Nanobody variants against a PRC-barrel domain-containing protein

The target is a PRC-barrel domain-containing protein from Pseudonocardiaceae.

Target sequence: MDRAAVDRLYDCDVLDRHGRPIGPVAELWVADGRPLWATVRRDGGPTLVPIRGAQVRDRRLVVPVEKREVENAPRVGGRELSEAEQAELYEHYGLRLPEQRLVRYERSTGVSAPTSRPSRRARRPRR

Starting nanobody, numbered sequentially along the chain: QGQLVESGGGLVQPGGSLRLSCADAGDTFSLNTMAWYRQAPGKERELVARIDIFGSADYADFVKGRFTISRDNAKSTLYLQMNSLKPEDTAMYYCARLGLGVRGYQPSYWGQGTRVTVSA

Backbone model:
């Protein structure tokens, strides 16, 4: 999946397998260049949700877990996930723990330029 | 929705290889989990492999590393590379779009199928 497509996931709201709302995407976590987890913003605090097997429908990311599983997920993560935190997440969702570490996705800065930028990136006069 | 059109089936000897293709005529290919199913005579359709929008794949146990599912979103095409083919792989092979339902992924649209025959 190219970086522009991954960056567009930040515009998605996450739904569970029954279409129940979980929350908007705040961060993505990758291994081997593939998005595998998302941090979603929720009333109970930011929570990691597995997105392997997810589908996009009208800017909604439908994930193959239930909202109750997310509500009960371990509260982990800051800018990085420790090995123990990663293991805890995989155990909670009943997933086989991979060898690869999850790394926070860094959004592209040059491909998704805001529409407010001047043509040819004409410099701002001064600030 | 666009049609799904499979190709690449045929007659092959045991131990041989085939590469199946499935062209999606629609414009939503990159948004869908895609799958290959197969149906042998007198049997129910069974999942062979599926691949999500990120390229992560799941395989039926009987595949045992012999098949590889892949997708090319730019060409709206799904592939199945089948190696080390056995007579029990003889079946109609179907491309499918999957929807996420109450009990997991379920086919929402089927292609017409392509026949694979493995015999001496």
């Amino acid at each position: 999946m190219d970086r522009a497509a991954v960056d567009r996931l930040y515009d998605c709201d996450v739904l569970d397998r029954h279409g129940r709302p979980i929350g908007p995407v705040a961060e993505l976590w990758v291994a081997d260049g593939r998005p595998l987890w998302a941090t979603v913003r929720r009333d109970g605090g930011p929570t990691l949700v597995p997105i392997r097997g997810a589908q996009v429908r009208d800017r909604r990311l439908v994930v193959p877990v239930e909202k109750r599983e997310v509500e009960n997920a371990p509260r982990v993560g800051g800018r990085e996930l420790s090995e123990a935190e990663q293991a805890e997440l995989y155990e909670h969702y009943g997933l086989r723990l991979p060898e690869q570490r999850l790394v926070r996705y860094e959004r592209s800065t040059g491909v998704s330029a805001p529409t407010s930028r001047p043509s040819r990136r004409a410099r701002r006069p001064r600030r | 929705q666009g049609q799904l059109v499979e190709s690449g089936g045929g007659l092959v000897q045991p131990g041989g290889s085939l590469r199946l293709s499935c062209a999606d005529a629609g414009d939503t290919f990159s948004l869908n989990t895609m799958a290959w199913y197969r149906q042998a005579p007198g049997k129910e359709r069974e999942l062979v492999a599926r691949i999500d929008i990120f390229g992560s794949a799941d395989y039926a146990d009987f595949v045992k590393g012999r098949f590889t599912i892949s997708r090319d979103n730019a060409k709206s095409t799904l592939y199945l590379q089948m190696n080390s083919l056995k007579p029990e792989d003889t079946a109609m092979y179907y491309c499918a779009r999957l929807g996420l339902g109450v009990r997991g992924y379920q086919p929402s649209y089927w292609g017409q199928g392509t026949r694979v025959t493995v015999s001496a």

All structures and binding outcomes here are computed predictions, and none has been checked by experiment.

The model says Gly101Phe, in the binder's CDR3, greatly weakens the interface with the target. Gly101 only grazes target Arg17, and with phenylalanine there the nanobody can no longer be placed with confidence. Glycine allows backbone angles that other residues find awkward, but its slight contact does not explain a loss this large. The starting design remains the current lead.

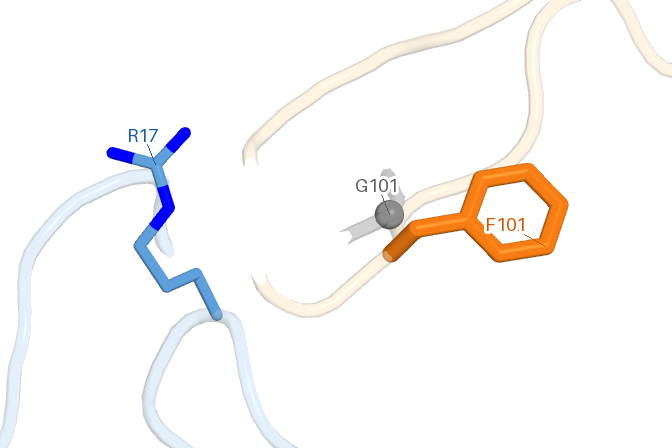
Gly101Phe laid onto the earlier design's pose near target Arg17, with the old residue in gray, the new side chain in orange and the target in blue. Dashes in these pictures mark polar contacts in a single prediction; some don't hold up in repeat predictions, and the text doesn't count them.

Ile53Ser and Phe54Tyr, made together in CDR2, appear to compromise predicted binding severely. In the current lead, Ile53 brushes target Met1, Ala54, Gln55 and Val56. Phe54 rests against a nonpolar patch formed by target Met1, Leu9, Pro35 and Ile51, while its backbone hydrogen-bonds to target Arg34. The variant has no reliable pose and is dropped. Both substitutions bring a hydroxyl to a largely hydrophobic surface, which is plausibly the trouble, but I cannot divide the blame between them.

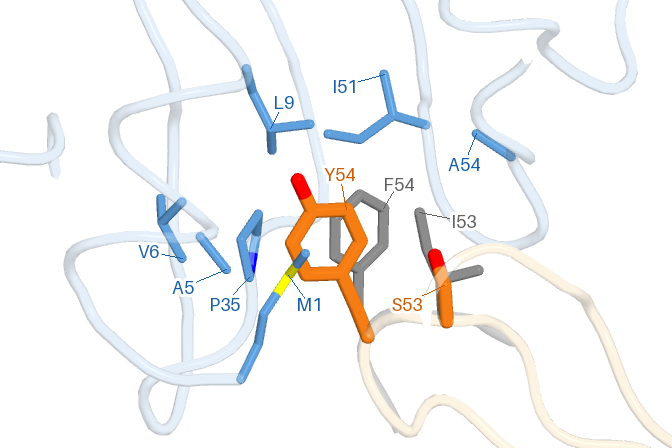
Ile53Ser and Phe54Tyr laid onto the earlier design's pose, with target residues including Met1, Leu9, Pro35, Ile51 and Ala54.

Introduce Val102Lys in CDR3 and what you get is a decline in predicted binding. Valine sits against target His18, whereas the lysine variant has no dependable placement from which to read contacts. A long, flexible, positive side chain may be a poor replacement for a compact one here, particularly with target Arg17 next to that histidine. The current lead keeps its valine.

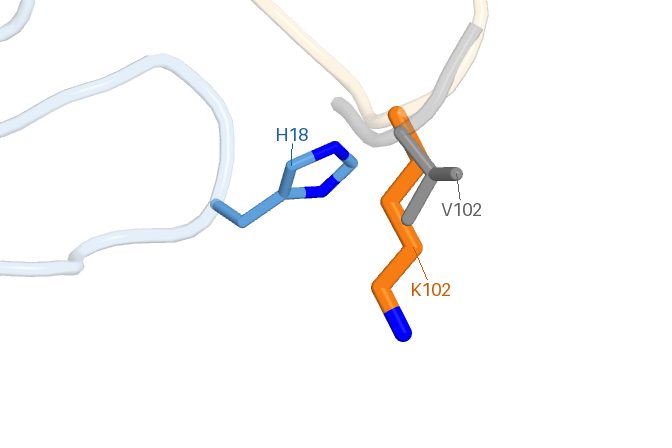
Val102Lys beside target His18.

For Gly101Tyr, the short answer is that predicted binding hardly moves. Tyrosine skims target Arg17 just as glycine does, so the ring adds nothing evident and is not carried forward. It does show that this CDR3 position can accept an aromatic residue. Neither bulk nor the loss of glycine is therefore enough to account for the phenylalanine result, and the contacts leave the difference between the two rings unexplained.

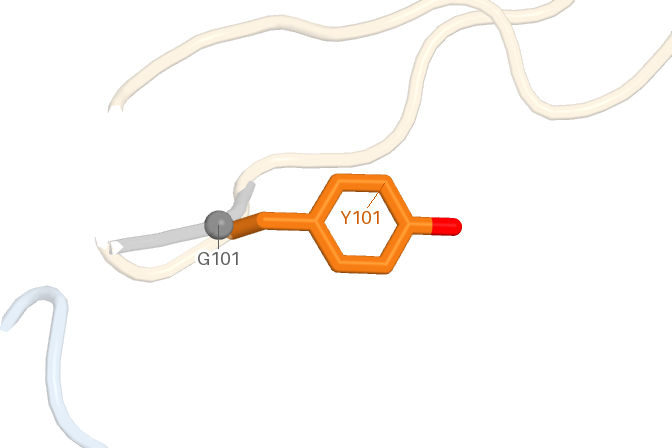
Gly101Tyr, with no target residue close enough to be drawn.

According to the model, Ile53Thr with Ser56Thr weakens the interface sharply. These CDR2 positions do different jobs: Ile53 makes light contacts around target Ala54 to Val56, and Ser56 lies against target Arg52. With both threonines in place, no convincing complex emerges, and the current lead stands. Position 53 loses hydrophobic surface while position 56 gains a methyl branch close to the backbone. Either could be responsible, and neither is tested alone.

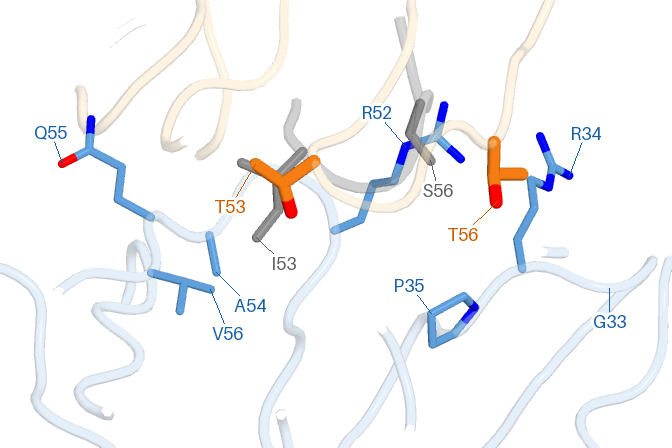
Ile53Thr and Ser56Thr, with target residues including Arg34, Pro35, Arg52, Ala54, Gln55 and Val56.

In the calculations, Arg103His in CDR3 appears to be neutral. The arginine has only a glancing contact with target Arg17, and the histidine makes no consistent contact at all. Elsewhere, the backbone hydrogen bond from binder Phe54 to target Arg34 disappears without a clear overall cost. I read position 103 as peripheral to the interface, and the current lead retains arginine.

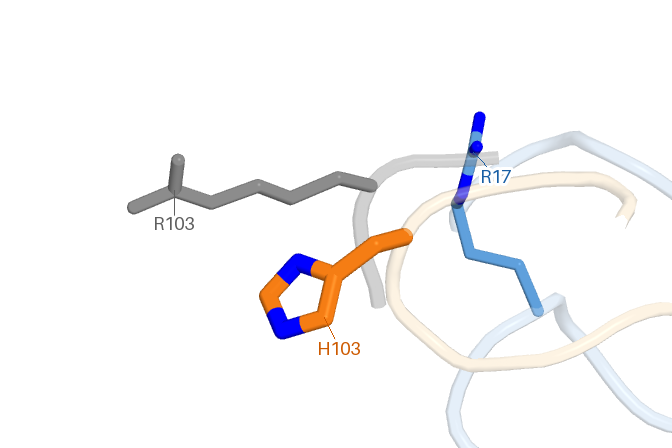
Arg103His near target Arg17.

Make the Asp58Glu substitution in CDR2 and the result is a steep decline in predicted binding. Asp58 forms a salt bridge with target Arg52, but the glutamate variant cannot be positioned reliably. Since the charge is the same, geometry is the likely issue: an extra methylene could carry the carboxylate past the spot where it pairs well with the arginine. Aspartate stays.

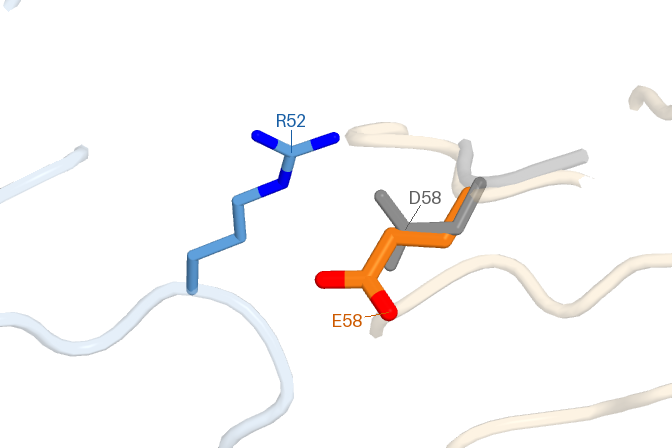
Asp58Glu beside target Arg52.

With Ser56Glu, also in CDR2, the direction of predicted binding is sharply downward. The small serine fits against target Arg52, and the glutamate variant yields no trustworthy pose, so it is set aside. An acid might look attractive near target Arg52 and Arg34. However, Arg52 is already engaged by binder Asp58 and the backbone of Ala57, and I suspect a longer, charged side chain crowds that arrangement or repels the aspartate.

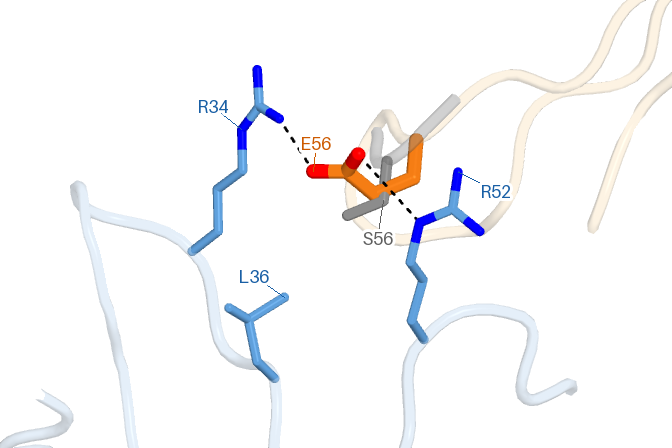
Ser56Glu with target Arg34, Leu36 and Arg52.

The model says Val102Pro strengthens the interface with the target. Proline preserves valine's contact with target His18, and the backbone at this position now hydrogen-bonds to target Arg17. Nearby, binder Leu100 gains packing against target Gln55. Proline has no amide hydrogen to donate, so the new bond would run through its carbonyl. Its ring restricts the backbone, which may hold CDR3 in a shape that presents that carbonyl well, and it stays compact and uncharged where lysine does not. This variant becomes the current lead.

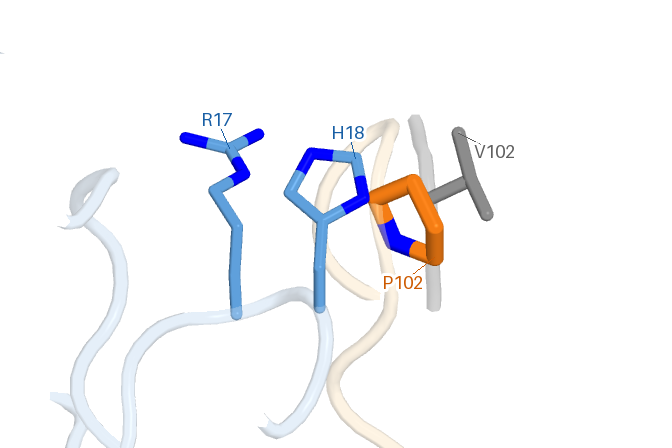
Val102Pro with target Arg17 and His18.

On that background, Phe54Arg in CDR2 appears to compromise modelled binding badly. The substitution removes the ring that covers target Met1, Leu9, Pro35 and Ile51, and the nanobody no longer settles into a credible pose. Burying a charged guanidinium against those side chains should be costly, and target Arg34 adds a like charge close by. This single substitution supports the idea that the patch prefers a hydrophobic partner, and Phe54 is retained.

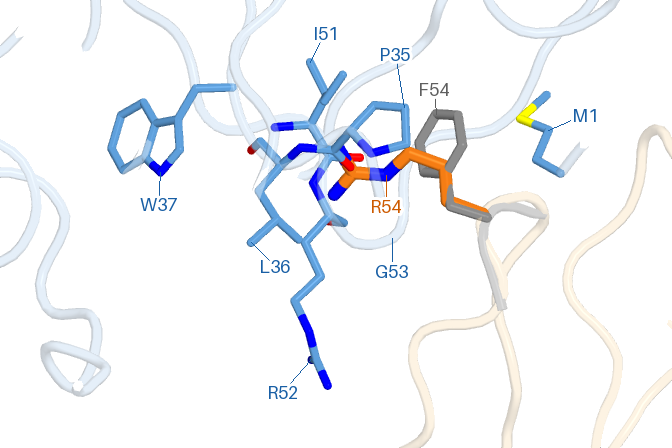
Phe54Arg laid onto the earlier design's pose, with target residues including Met1, Pro35, Trp37, Ile51 and Arg52.

Introduce Asp58Trp and you get a large fall in expected binding. Tryptophan cannot replace the salt bridge to target Arg52, and the variant's placement is too uncertain to interpret. An indole can stack on an arginine in principle, but nothing suggests that it compensates here. Taken with the glutamate result, this points to a need for both negative charge and short reach. The current lead is unchanged.

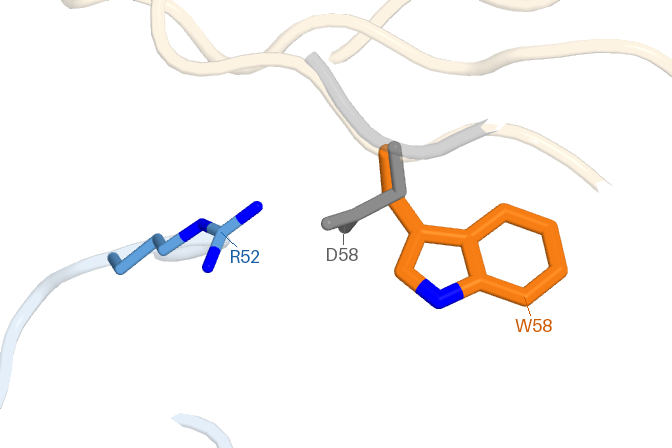
Asp58Trp beside target Arg52.

For Thr33Val in CDR1, the direction of predicted binding is upward. In the current lead, Thr33 both touches target Gln55 and hydrogen-bonds to it. Valine has nearly the same shape, with a methyl in place of the hydroxyl, and it keeps the packing while giving up the bond. The contacts alone do not explain the gain, though a partly buried hydroxyl can cost more in lost hydration than its hydrogen bond repays. Val33 joins Pro102 in the current lead.

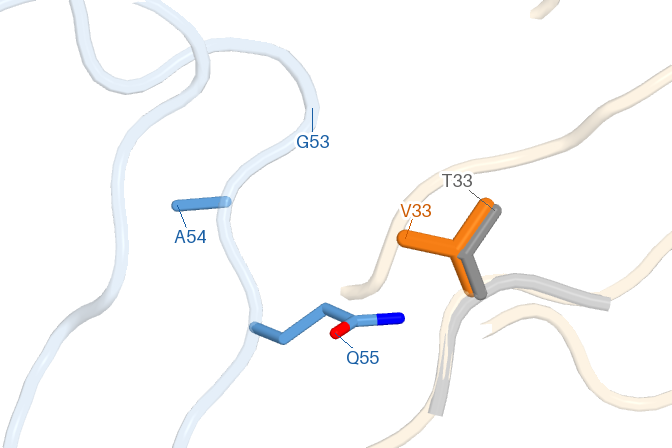
Thr33Val with target Gly53, Ala54 and Gln55.

The model finds that Leu100Val and Pro107Val, both in CDR3, together strengthen the interface. Leu100 lies against target Gln55, Val62, Val63 and Pro64. The shorter valine meets target Arg17, Val62 and Pro64 and keeps the backbone hydrogen bond to Gln55. Position 107 has no persistent target contact as either proline or valine, so any effect from it is probably indirect, through the shape of the loop.

The adjustment reaches beyond these two residues. Binder Asn32 switches its hydrogen bond from target Arg57 to Gln55, binder Val33 moves its packing from target Gln55 to Gly53, and binder Leu98 loses its backbone bond to target Gln55. This looks like a reseating of CDR1 and CDR3, for which neither substitution can be credited alone. Both are carried into the current lead.

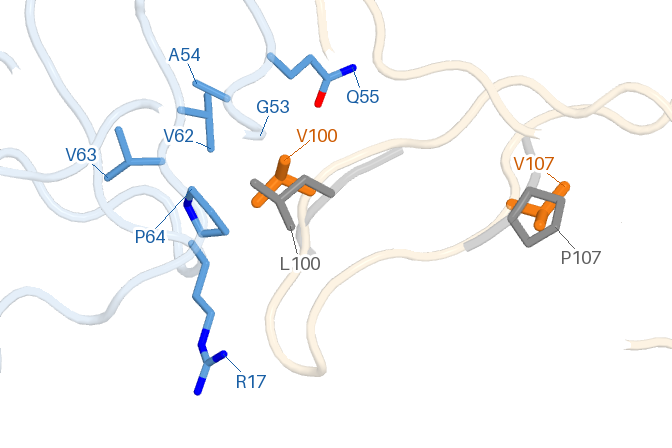
Leu100Val and Pro107Val, with target residues including Arg17, Gln55, Val62, Val63 and Pro64.

Asp58Glu, now made in this updated lead, appears to compromise predicted binding. The loss is less severe than on the starting background, and this time there is a pose to inspect. Glutamate gives up the salt bridge and makes only marginal contact with target Arg52, while binder Gly55 loses its backbone hydrogen bond to target Arg34. That fits the idea that the longer acid is mismatched and unsettles the neighboring part of CDR2. Asp58 is kept.

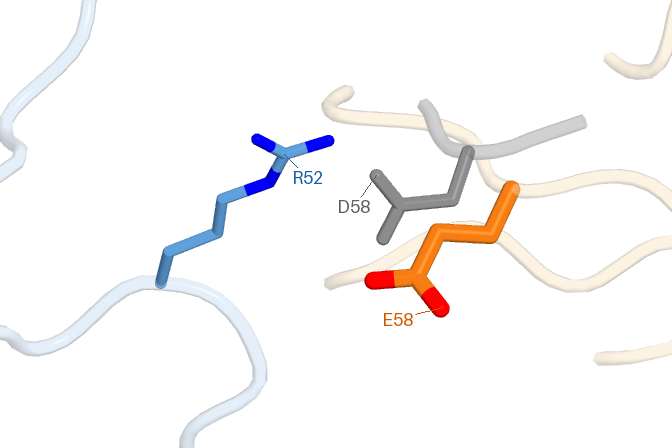
Asp58Glu and target Arg52.

Combine Leu31His in CDR1 with Gly55Ala in CDR2 and you get no real shift in predicted binding. Histidine leans on target Val56 as leucine does, and it preserves the backbone-to-backbone hydrogen bond with that residue, which needs no particular side chain. Ala55 loses glycine's backbone bond to target Arg34 and only brushes it. The substitutions may each be harmless or may offset one another, and neither is adopted.

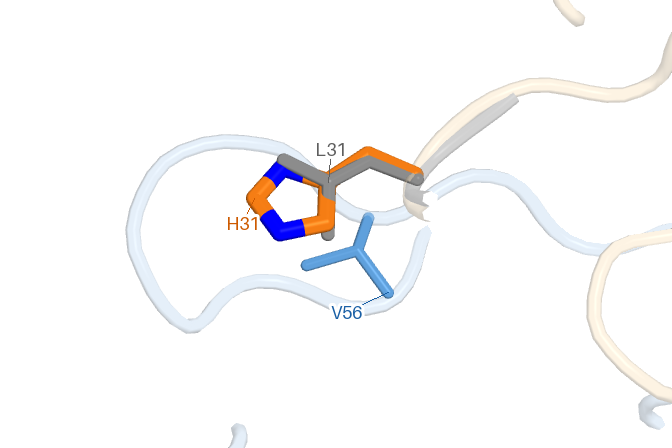
Leu31His beside target Val56.

The best design overall carries Thr33Val, Leu100Val, Val102Pro and Pro107Val. It ranks far above the starting nanobody in predicted binding, and its interface is modelled with confidence.

Final sequence: QGQLVESGGGLVQPGGSLRLSCADAGDTFSLNVMAWYRQAPGKERELVARIDIFGSADYADFVKGRFTISRDNAKSTLYLQMNSLKPEDTAMYYCARLGVGPRGYQVSYWGQGTRVTVSA

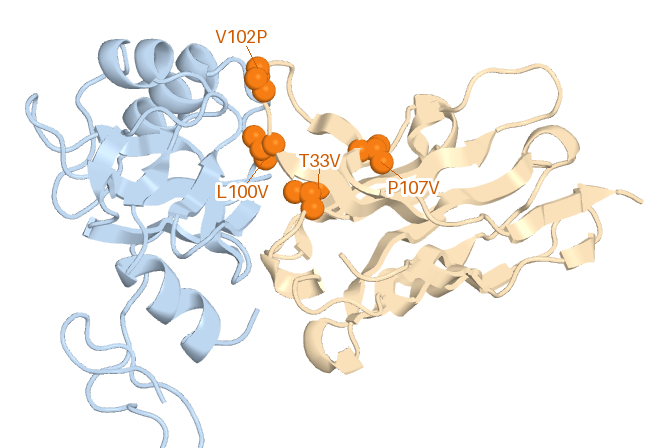
The whole final complex, with the target in pale blue, the binder in pale orange and the side chains that differ from the start as orange spheres.

What the predictions favor against this target is, first, a closely fitted CDR2. Binder position 54 wants a hydrophobic side chain, here phenylalanine, for the patch of target Met1, Leu9, Pro35 and Ile51. Target Arg52 is best met by a short acid at binder position 58, a small serine at 56 and the backbone of Ala57. Binder Asp52 and, from CDR3, Tyr105 both hydrogen-bond to the backbone of target Gly53, although no variant tests them.

In CDR1 and CDR3, the predictions favor compact nonpolar residues: valine at 33 against target Gly53, proline at 102 against target Arg17 and His18, and valine at 100 against target Val62 and Pro64, the last supported only in combination with valine at 107. Binder position 103, and perhaps 31 and 55, look more forgiving.

The predictions argue against arginine at binder position 54, glutamate at 56, glutamate or tryptophan at 58, lysine at 102 and phenylalanine at 101, even though tyrosine is tolerated there. Ile53 is best left alone, with the caveat that its polar replacements are tested only in pairs. Above all, the target's arginines are no invitation to add just any acid, because around Arg52 the modelled interface seems to depend on side-chain length as well as charge.